# Varying an antibody Fv against a Skermanella PAS domain-containing protein

The target, a PAS domain-containing protein from Skermanella: MPRRLDIDPAEFPVPLPNLLLLNILDGKPWFTYRVAGAKLSWLYRRPLTGQPLGEGMPEPERTELIAGAMSVASSGMPGYRRGDLGWCGRDYLDFEELLLPLAGADGGTAMILGIMMISDPQGKDC

The starting antibody Fv: VH: QVQLVQSGAEVKKPGASVKVSCKASGYTFSTLVINWMRQAPGQGLEWMGWILDFFGLTTYADKFQGRVTFTLDTSISTAYMELSRLRSDDTAVYYCARGLVFISRNGKDYWGQGTLVTVSS VL: DVVMTQSPLSLPVTLGQPASISCRSSQSLVQIGGINYLHWYLQKPGQSPQLLIYLASNRYSGVPDRFSGSGSGTDFTLKISRVEAEDVGVYYCMQIRQAPPTFGQGTKLEIK

A model of the two together, with the target as the first chain:
Amino acid sequence: MPRRLDIDPAEFPVPLPNLLLLNILDGKPWFTYRVAGAKLSWLYRRPLTGQPLGEGMPEPERTELIAGAMSVASSGMPGYRRGDLGWCGRDYLDFEELLLPLAGADGGTAMILGIMMISDPQGKDC
Amino acid sequence: QVQLVQSGAEVKKPGASVKVSCKASGYTFSTLVINWMRQAPGQGLEWMGWILDFFGLTTYADKFQGRVTFTLDTSISTAYMELSRLRSDDTAVYYCARGLVFISRNGKDYWGQGTLVTVSS
Amino acid sequence: DVVMTQSPLSLPVTLGQPASISCRSSQSLVQIGGINYLHWYLQKPGQSPQLLIYLASNRYSGVPDRFSGSGSGTDFTLKISRVEAEDVGVYYCMQIRQAPPTFGQGTKLEIK
Repeated sequence: MPRRLDIDPAEFPVPLPNLLLLNILDGKPWFTYRVAGAKLSWLYRRPLTGQPLGEGMPEPERTELIAGAMSVASSGMPGYRRGDLGWCGRDYLDFEELLLPLAGADGGTAMILGIMMISDPQGKDC
Repeated sequence: QVQLVQSGAEVKKPGASVKVSCKASGYTFSTLVINWMRQAPGQGLEWMGWILDFFGLTTYADKFQGRVTFTLDTSISTAYMELSRLRSDDTAVYYCARGLVFISRNGKDYWGQGTLVTVSS
Repeated sequence: DVVMTQSPLSLPVTLGQPASISCRSSQSLVQIGGINYLHWYLQKPGQSPQLLIYLASNRYSGVPDRFSGSGSGTDFTLKISRVEAEDVGVYYCMQIRQAPPTFGQGTKLEIK
């Protein structure tokens, strides 16, 4: 499990606008965006920083997104999914999402690092 | 379509090493996250660990720590699993897979076809 | 590690009859919202495992509605309402609540 202190932005193989960082809370809303790259805010058509994970999403997408993040936090394993963006009216776009647990000082999961990549029907990055 | 294609079957003697490859093909994201599992004859599945291309990160299940090494060649979208100091109880079909932790209704869970490794004297 | 225990380990079933497979975990798999972090896989003869049910009760895309999952906490059940010939194989439950992910021993379903 990578640690929060092990993160060096210069070593990321992925553009910073595609990154997200989640706080883990003891109670609802369970997760909030500490960092949300500009591409994610543009995709969701609202600022995400400080907002609950899944806020404004329809069901079942909201519940599944939160369940995925919780599984990553509790299991200490990376989560991976892909699909289309039909839930937000962009069914012509595909996404891949990777969530990584980040260890805290006590060795438990303190935060979640995420990467969301979006592509057109030909597989090109958008 | 995304596929995971593994290298062919191997026969090894005890004490040797084996290296199994897993190549992703089709439209895939540039980021590779690969889990490794194995299945001994007539037995259930056992998770061996995972690798991803961010930060060169690997996680090995405790049972295999010290004997298994995962590597990744992103230029050819290929993951490798090397298991050393083979014993007869390492005889199994070895699988690579993407997914596992979170799968949505329309998410994809991809598995390779499996690689039989036989360890015999 | 979370131990997953399946029963029965062998399940001969008459074609067209129902089948039921039990999975028990050594620790609770439930978290917030009542979500249970357990998947069911089918491994057909000569094939890789394929996902049937995710998060205890949700059918994966393309899975026939004769498959259903239920249960919470430590006790889970996979049901097949009417077994067809294509359902032959080994069924596994897998927990993803904590590392390492662990599988049940498998339940071999056969047509008798």

The site combines a helical stretch of the target, Pro60 to Ser75, with neighboring strands and loops. It offers nonpolar side chains such as Met70, Met77 and Leu98 alongside charged ones such as Glu64, Arg81 and Glu97.

Binder residues are marked heavy or light, and numbering is sequential along each chain. All structures and outcomes here are computed predictions, unverified by experiment. Each trial is compared with the parent sequence, the best design up to that point.

## 1. Light I32L

How does light I32L affect affinity for the target? Predicted affinity increases.

Light Ile32 lies against target Trp30 and Met70, whereas leucine, branching farther from the backbone, keeps only Trp30. The contacts do not explain the gain. This variant becomes the parent sequence.

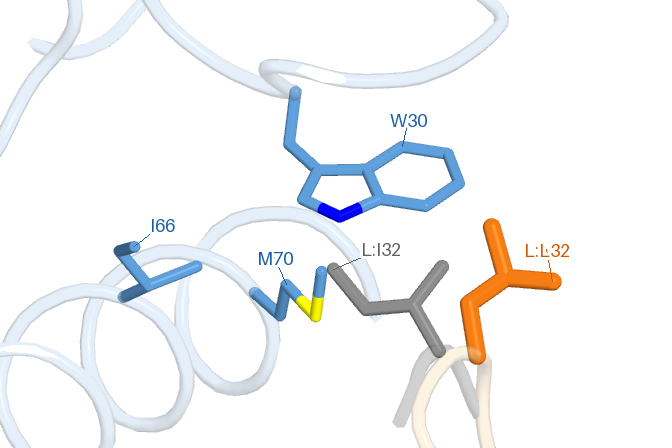
Light I32L near target Trp30, Ile66 and Met70, with the old side chain gray, the new one orange and target residues blue. Throughout, dashed lines are the polar contacts of just the one model drawn; the text follows the consensus of the predictions, so the two can differ.

## 2. Heavy G107D

Is heavy G107D beneficial, detrimental or neutral? It is predicted to be neutral.

Heavy Gly107 only grazes target Arg81 and Arg82. Aspartate rests against Arg81, but the opposite charges form no salt bridge, which may be why it adds nothing discernible. The change is not kept.

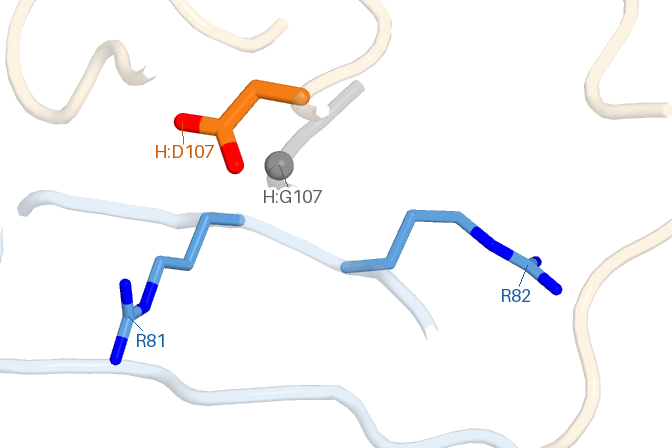
Heavy G107D beside target Arg81 and Arg82.

## 3. Heavy F102P/N106G

Is heavy F102P/N106G expected to increase affinity? No, a decrease is expected.

Heavy Phe102, in CDR-H3, reaches both the target's helix (Leu65, Gly68) and its strands (Gly79 to Arg81, Glu97, Leu99). Proline holds none of these contacts. Glycine at heavy 106 loses a backbone hydrogen bond with target Gly83 and contact with Phe95, and the binder shifts. Either change could be responsible.

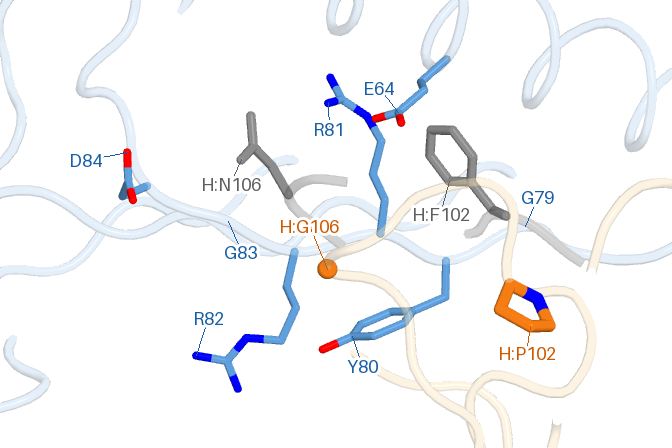
Heavy F102P/N106G with target Glu64 and Gly79 through Asp84.

## 4. Heavy L52K/G99K/G107R and light L32I

Can I order heavy L52K/G99K/G107R with light L32I without worrying about losing binding? No, binding is predicted to drop sharply.

The variant cannot be placed reliably on the target, so its contacts are unknown. In the parent sequence, heavy Leu52 touches target Leu100, heavy Gly99 lies near target Tyr80, and heavy Gly107 near target Arg81 and Arg82. Long, positive side chains plausibly suit neither the nonpolar nor the positive neighbors.

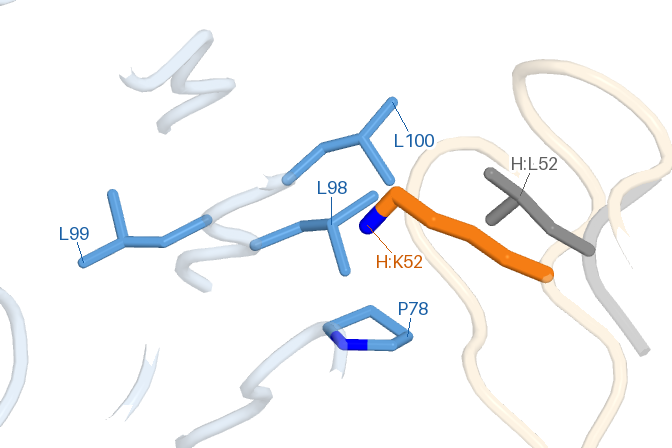
Heavy L52K, overlaid on the parent sequence's pose, near target Pro78, Leu98 and Leu100.

## 5. Heavy Y27R/T28H/L57W and light A99W

What does heavy Y27R/T28H/L57W with light A99W do to affinity? Modelled affinity decreases.

Heavy Arg27 forms a salt bridge with target Asp94 but approaches the like-charged Arg82. Heavy His28 trades a backbone hydrogen bond to target Glu96 for a hydrogen bond to Asp125. Heavy Trp57 newly reaches target Pro2 and Pro101, while light Trp99 stays on target Met77. Added contacts evidently need not make a better design.

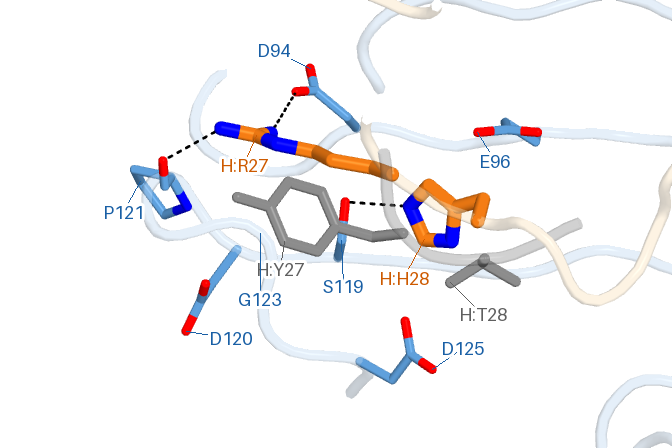
Heavy Y27R/T28H near target Asp94, Glu96 and Asp125.

## 6. Heavy G99E/F102P and light Q31N/L32V

Does heavy G99E/F102P with light Q31N/L32V help, hurt or make no difference? It is predicted to hurt badly.

Proline again gives up the broad contacts of heavy Phe102, and light Asn31 loses glutamine's hydrogen bond to target Ser74. Heavy Glu99 meets target Tyr80, and light Val32 retains target Trp30. The proline, shared with trial 3, is a suspect but is not isolated.

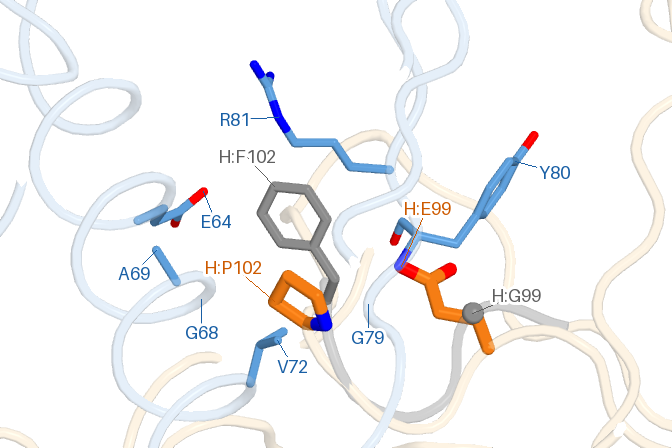
Heavy G99E/F102P near target Gly68, Tyr80 and Arg81.

## 7. Heavy V101T/R105T

Should heavy V101T/R105T raise affinity? No, a large decrease is expected.

Heavy Val101 nestles against target Ser71, Val72 and Met77. Threonine, similarly shaped but polar, instead touches target Gly79 and hydrogen-bonds to the Pro78 backbone. Heavy Thr105 keeps a backbone bond to target Glu64 but removes a positive charge near that acid. Lost packing, lost charge or both may matter.

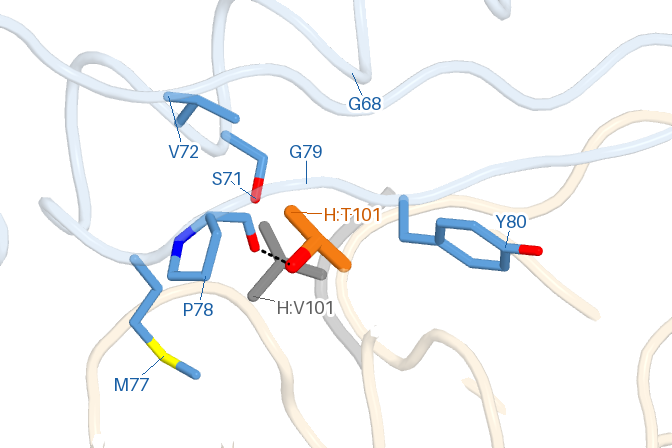
Heavy V101T among target Ser71, Val72, Met77, Pro78 and Gly79.

## 8. Light L32I/Y37F

Can I order light L32I/Y37F and expect to keep binding? Yes, predicted binding improves.

Without its hydroxyl, light residue 37 loses a hydrogen bond to the target Ala67 backbone, and the ring lies on target Met70 and Ser71. Light Ile32 still touches target Trp30. Because L32I restores the starting residue, Y37F alone accounts for the advantage over the start, perhaps through a better nonpolar fit. This is the new parent sequence.

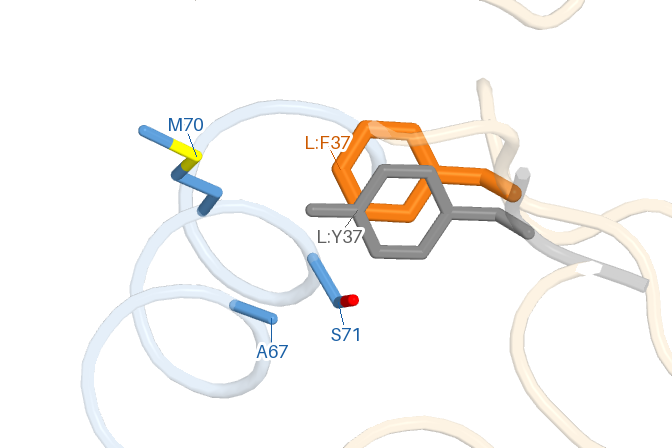
Light Y37F beside target Ala67, Met70 and Ser71.

## 9. Heavy F54Y/G99L

How does affinity respond to heavy F54Y/G99L? Computed affinity falls steeply.

Heavy Phe54, in CDR-H2, occupies a hydrophobic patch of target Phe12, Pro13, Val14, Leu98 and Ile115. Tyrosine only skims it, possibly because a hydroxyl is costly to bury there. Heavy Leu99 finds no stable partner, and the binder moves on the target.

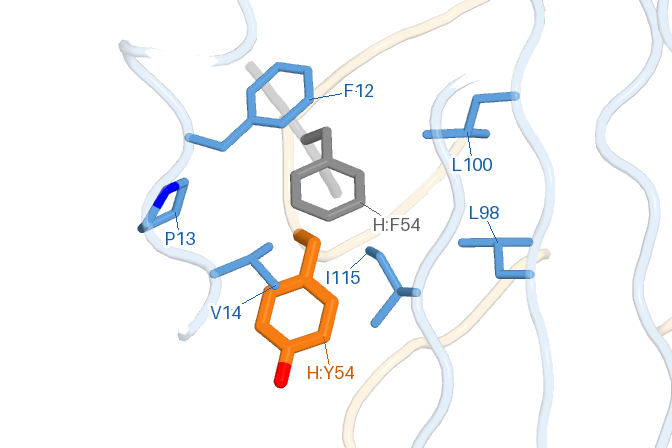
Heavy F54Y near target Phe12, Pro13, Leu98 and Ile115.

## 10. Heavy F54A/G99P

Is heavy F54A/G99P beneficial, detrimental or neutral? It is predicted to be strongly detrimental.

Heavy Ala54 loses the hydrophobic patch entirely, presumably being too short. Heavy Pro99 contacts target Tyr80 but may distort CDR-H3, where heavy Phe102 loses target Leu65 and Glu97. As in trial 9, the two positions' effects cannot be separated.

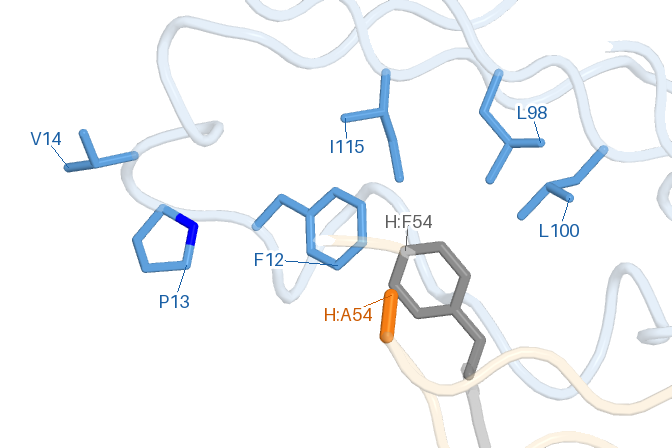
Heavy F54A near target Phe12, Val14, Leu98 and Ile115.

## 11. Heavy F55Y and light R97N

Is heavy F55Y with light R97N expected to strengthen binding? No, weaker binding is expected.

Heavy Tyr55 touches target Ile7 and Phe12, as phenylalanine does. Light Asn97 keeps its backbone bond to target Ser74, loses arginine's side-chain bond there, and adds a backbone bond with target Ser75. These small differences leave the decline unexplained.

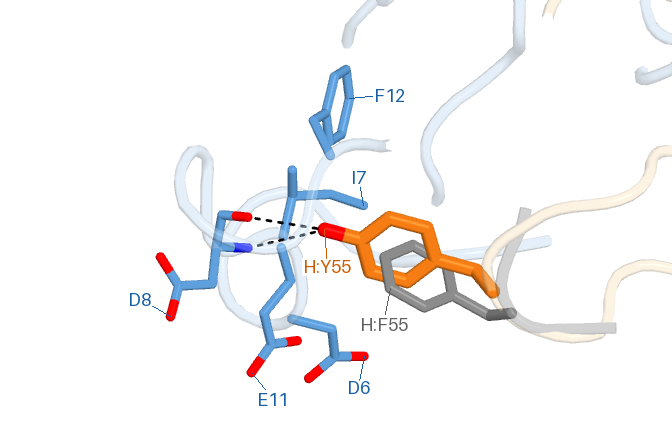
Heavy F55Y beside target Ile7 and Phe12.

## 12. Heavy F54L/V101A and light I32V/Y54V

Can I order heavy F54L/V101A with light I32V/Y54V without risking binding? No, a large loss is predicted.

Of the hydrophobic patch, heavy Leu54 retains only target Ile115. Light Val54, in the framework, cannot make tyrosine's hydrogen bond to target Glu64. Heavy Ala101 and light Val32 keep their partners and add others, so the first two losses seem likelier causes.

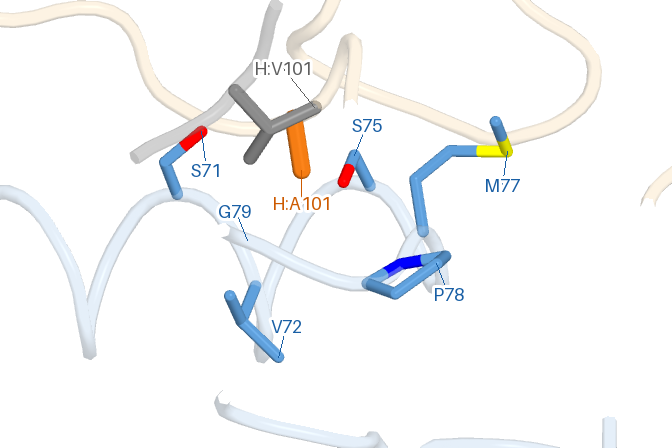
Heavy V101A near target Ser71, Val72 and Met77.

## 13. Heavy V101N/F102R and light G33P/R97L

How does heavy V101N/F102R with light G33P/R97L affect affinity? Predicted affinity rises.

Heavy Arg102 preserves much of phenylalanine's contact with the strands and adds a salt bridge to target Glu97, despite nearby target Arg81. Heavy Asn101 replaces valine's nonpolar contact with hydrogen bonds to the backbone of target Met77 and Pro78. Light Pro33 settles on target Trp30, which glycine scarcely reaches, and light Leu97 leans on target Ser74 while keeping its backbone bond. No single change can take the credit, and all four enter the parent sequence.

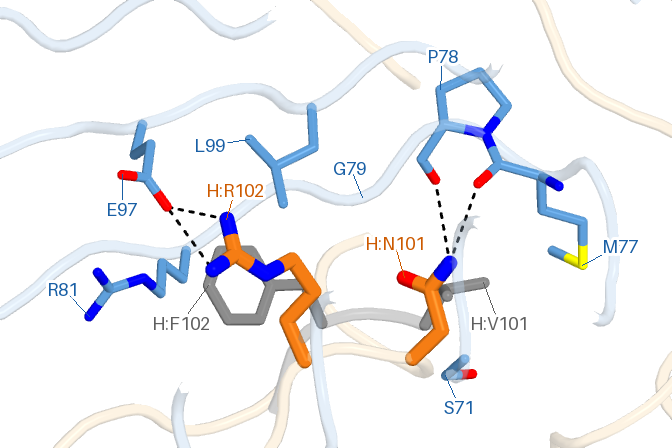
Heavy V101N/F102R with target Met77, Pro78, Arg81 and Glu97.

## 14. Heavy G107A/Y110L

Is heavy G107A/Y110L helpful, harmful or neutral? The prediction is neutral.

Heavy Ala107 gains contact with target Arg81, while heavy Leu110 gives up tyrosine's faint contact with target Arg82. Both positions appear peripheral, and the parent sequence stays.

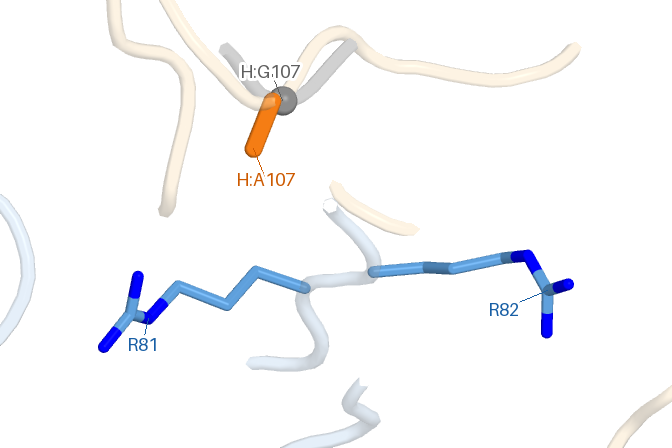
Heavy G107A beside target Arg81 and Arg82.

## 15. Heavy T28Y/R102E/S104E/Y110S

Is heavy T28Y/R102E/S104E/Y110S expected to increase affinity? No, it is expected to lower it.

Reversing the charge at heavy 102 removes the salt bridge to target Glu97 and nearly all the surrounding contact. Heavy Glu104 pairs with target Arg81 but sits near the like-charged Glu64. Heavy Tyr28 loses threonine's side-chain bond to target Glu96, and heavy Ser110 makes no lasting contact. Placing acids near target acids plausibly contributes.

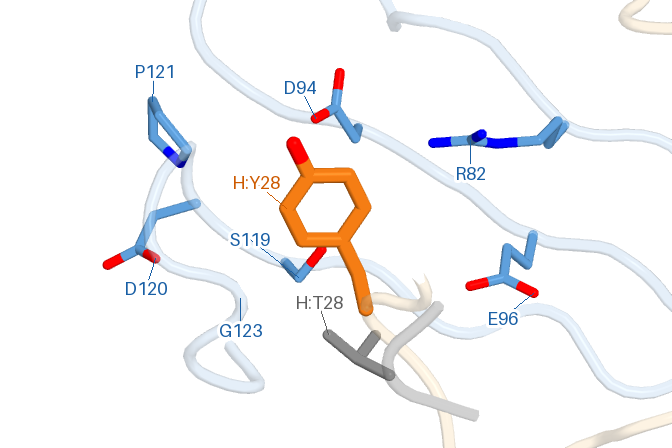
Heavy T28Y near target Asp94, Glu96 and Gly123.

## The best design and what the target wants

The best design comes from trial 13: VH: QVQLVQSGAEVKKPGASVKVSCKASGYTFSTLVINWMRQAPGQGLEWMGWILDFFGLTTYADKFQGRVTFTLDTSISTAYMELSRLRSDDTAVYYCARGLNRISRNGKDYWGQGTLVTVSS VL: DVVMTQSPLSLPVTLGQPASISCRSSQSLVQIPGINFLHWYLQKPGQSPQLLIYLASNRYSGVPDRFSGSGSGTDFTLKISRVEAEDVGVYYCMQILQAPPTFGQGTKLEIK

It differs from the start by heavy V101N/F102R and light G33P/Y37F/R97L. It is predicted to bind far better, with a confidently modelled interface.

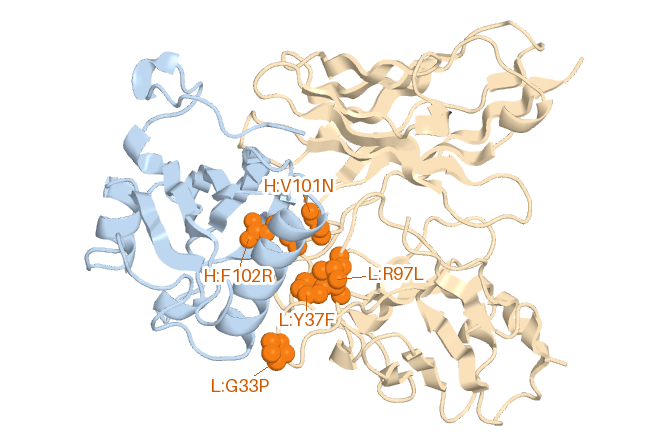
The whole final complex, with the target pale blue, the binder pale orange and side chains that differ from the start as orange spheres.

At the center of the site, the predictions favor a large side chain at heavy 102 lying along the target's strands. The best combination has arginine there, paired with target Glu97, and heavy Asn101 bonding to target backbone. Nearby, they favor heavy Phe54 and Leu52 on the hydrophobic surface around target Leu98.

Along the helix, they favor light Phe37 against target Met70. The best design also places nonpolar light Ile32 and Pro33 on target Trp30 and light Leu97 on target Ser74. It retains hydrogen bonds from light Tyr54 to target Glu64 and from heavy Thr28 to target Glu96.

The predictions disfavor variants with proline or glutamate at heavy 102, smaller or more polar residues at heavy 54, or any tested replacement of heavy Gly99. Each of these warnings rests on trials that combine several changes.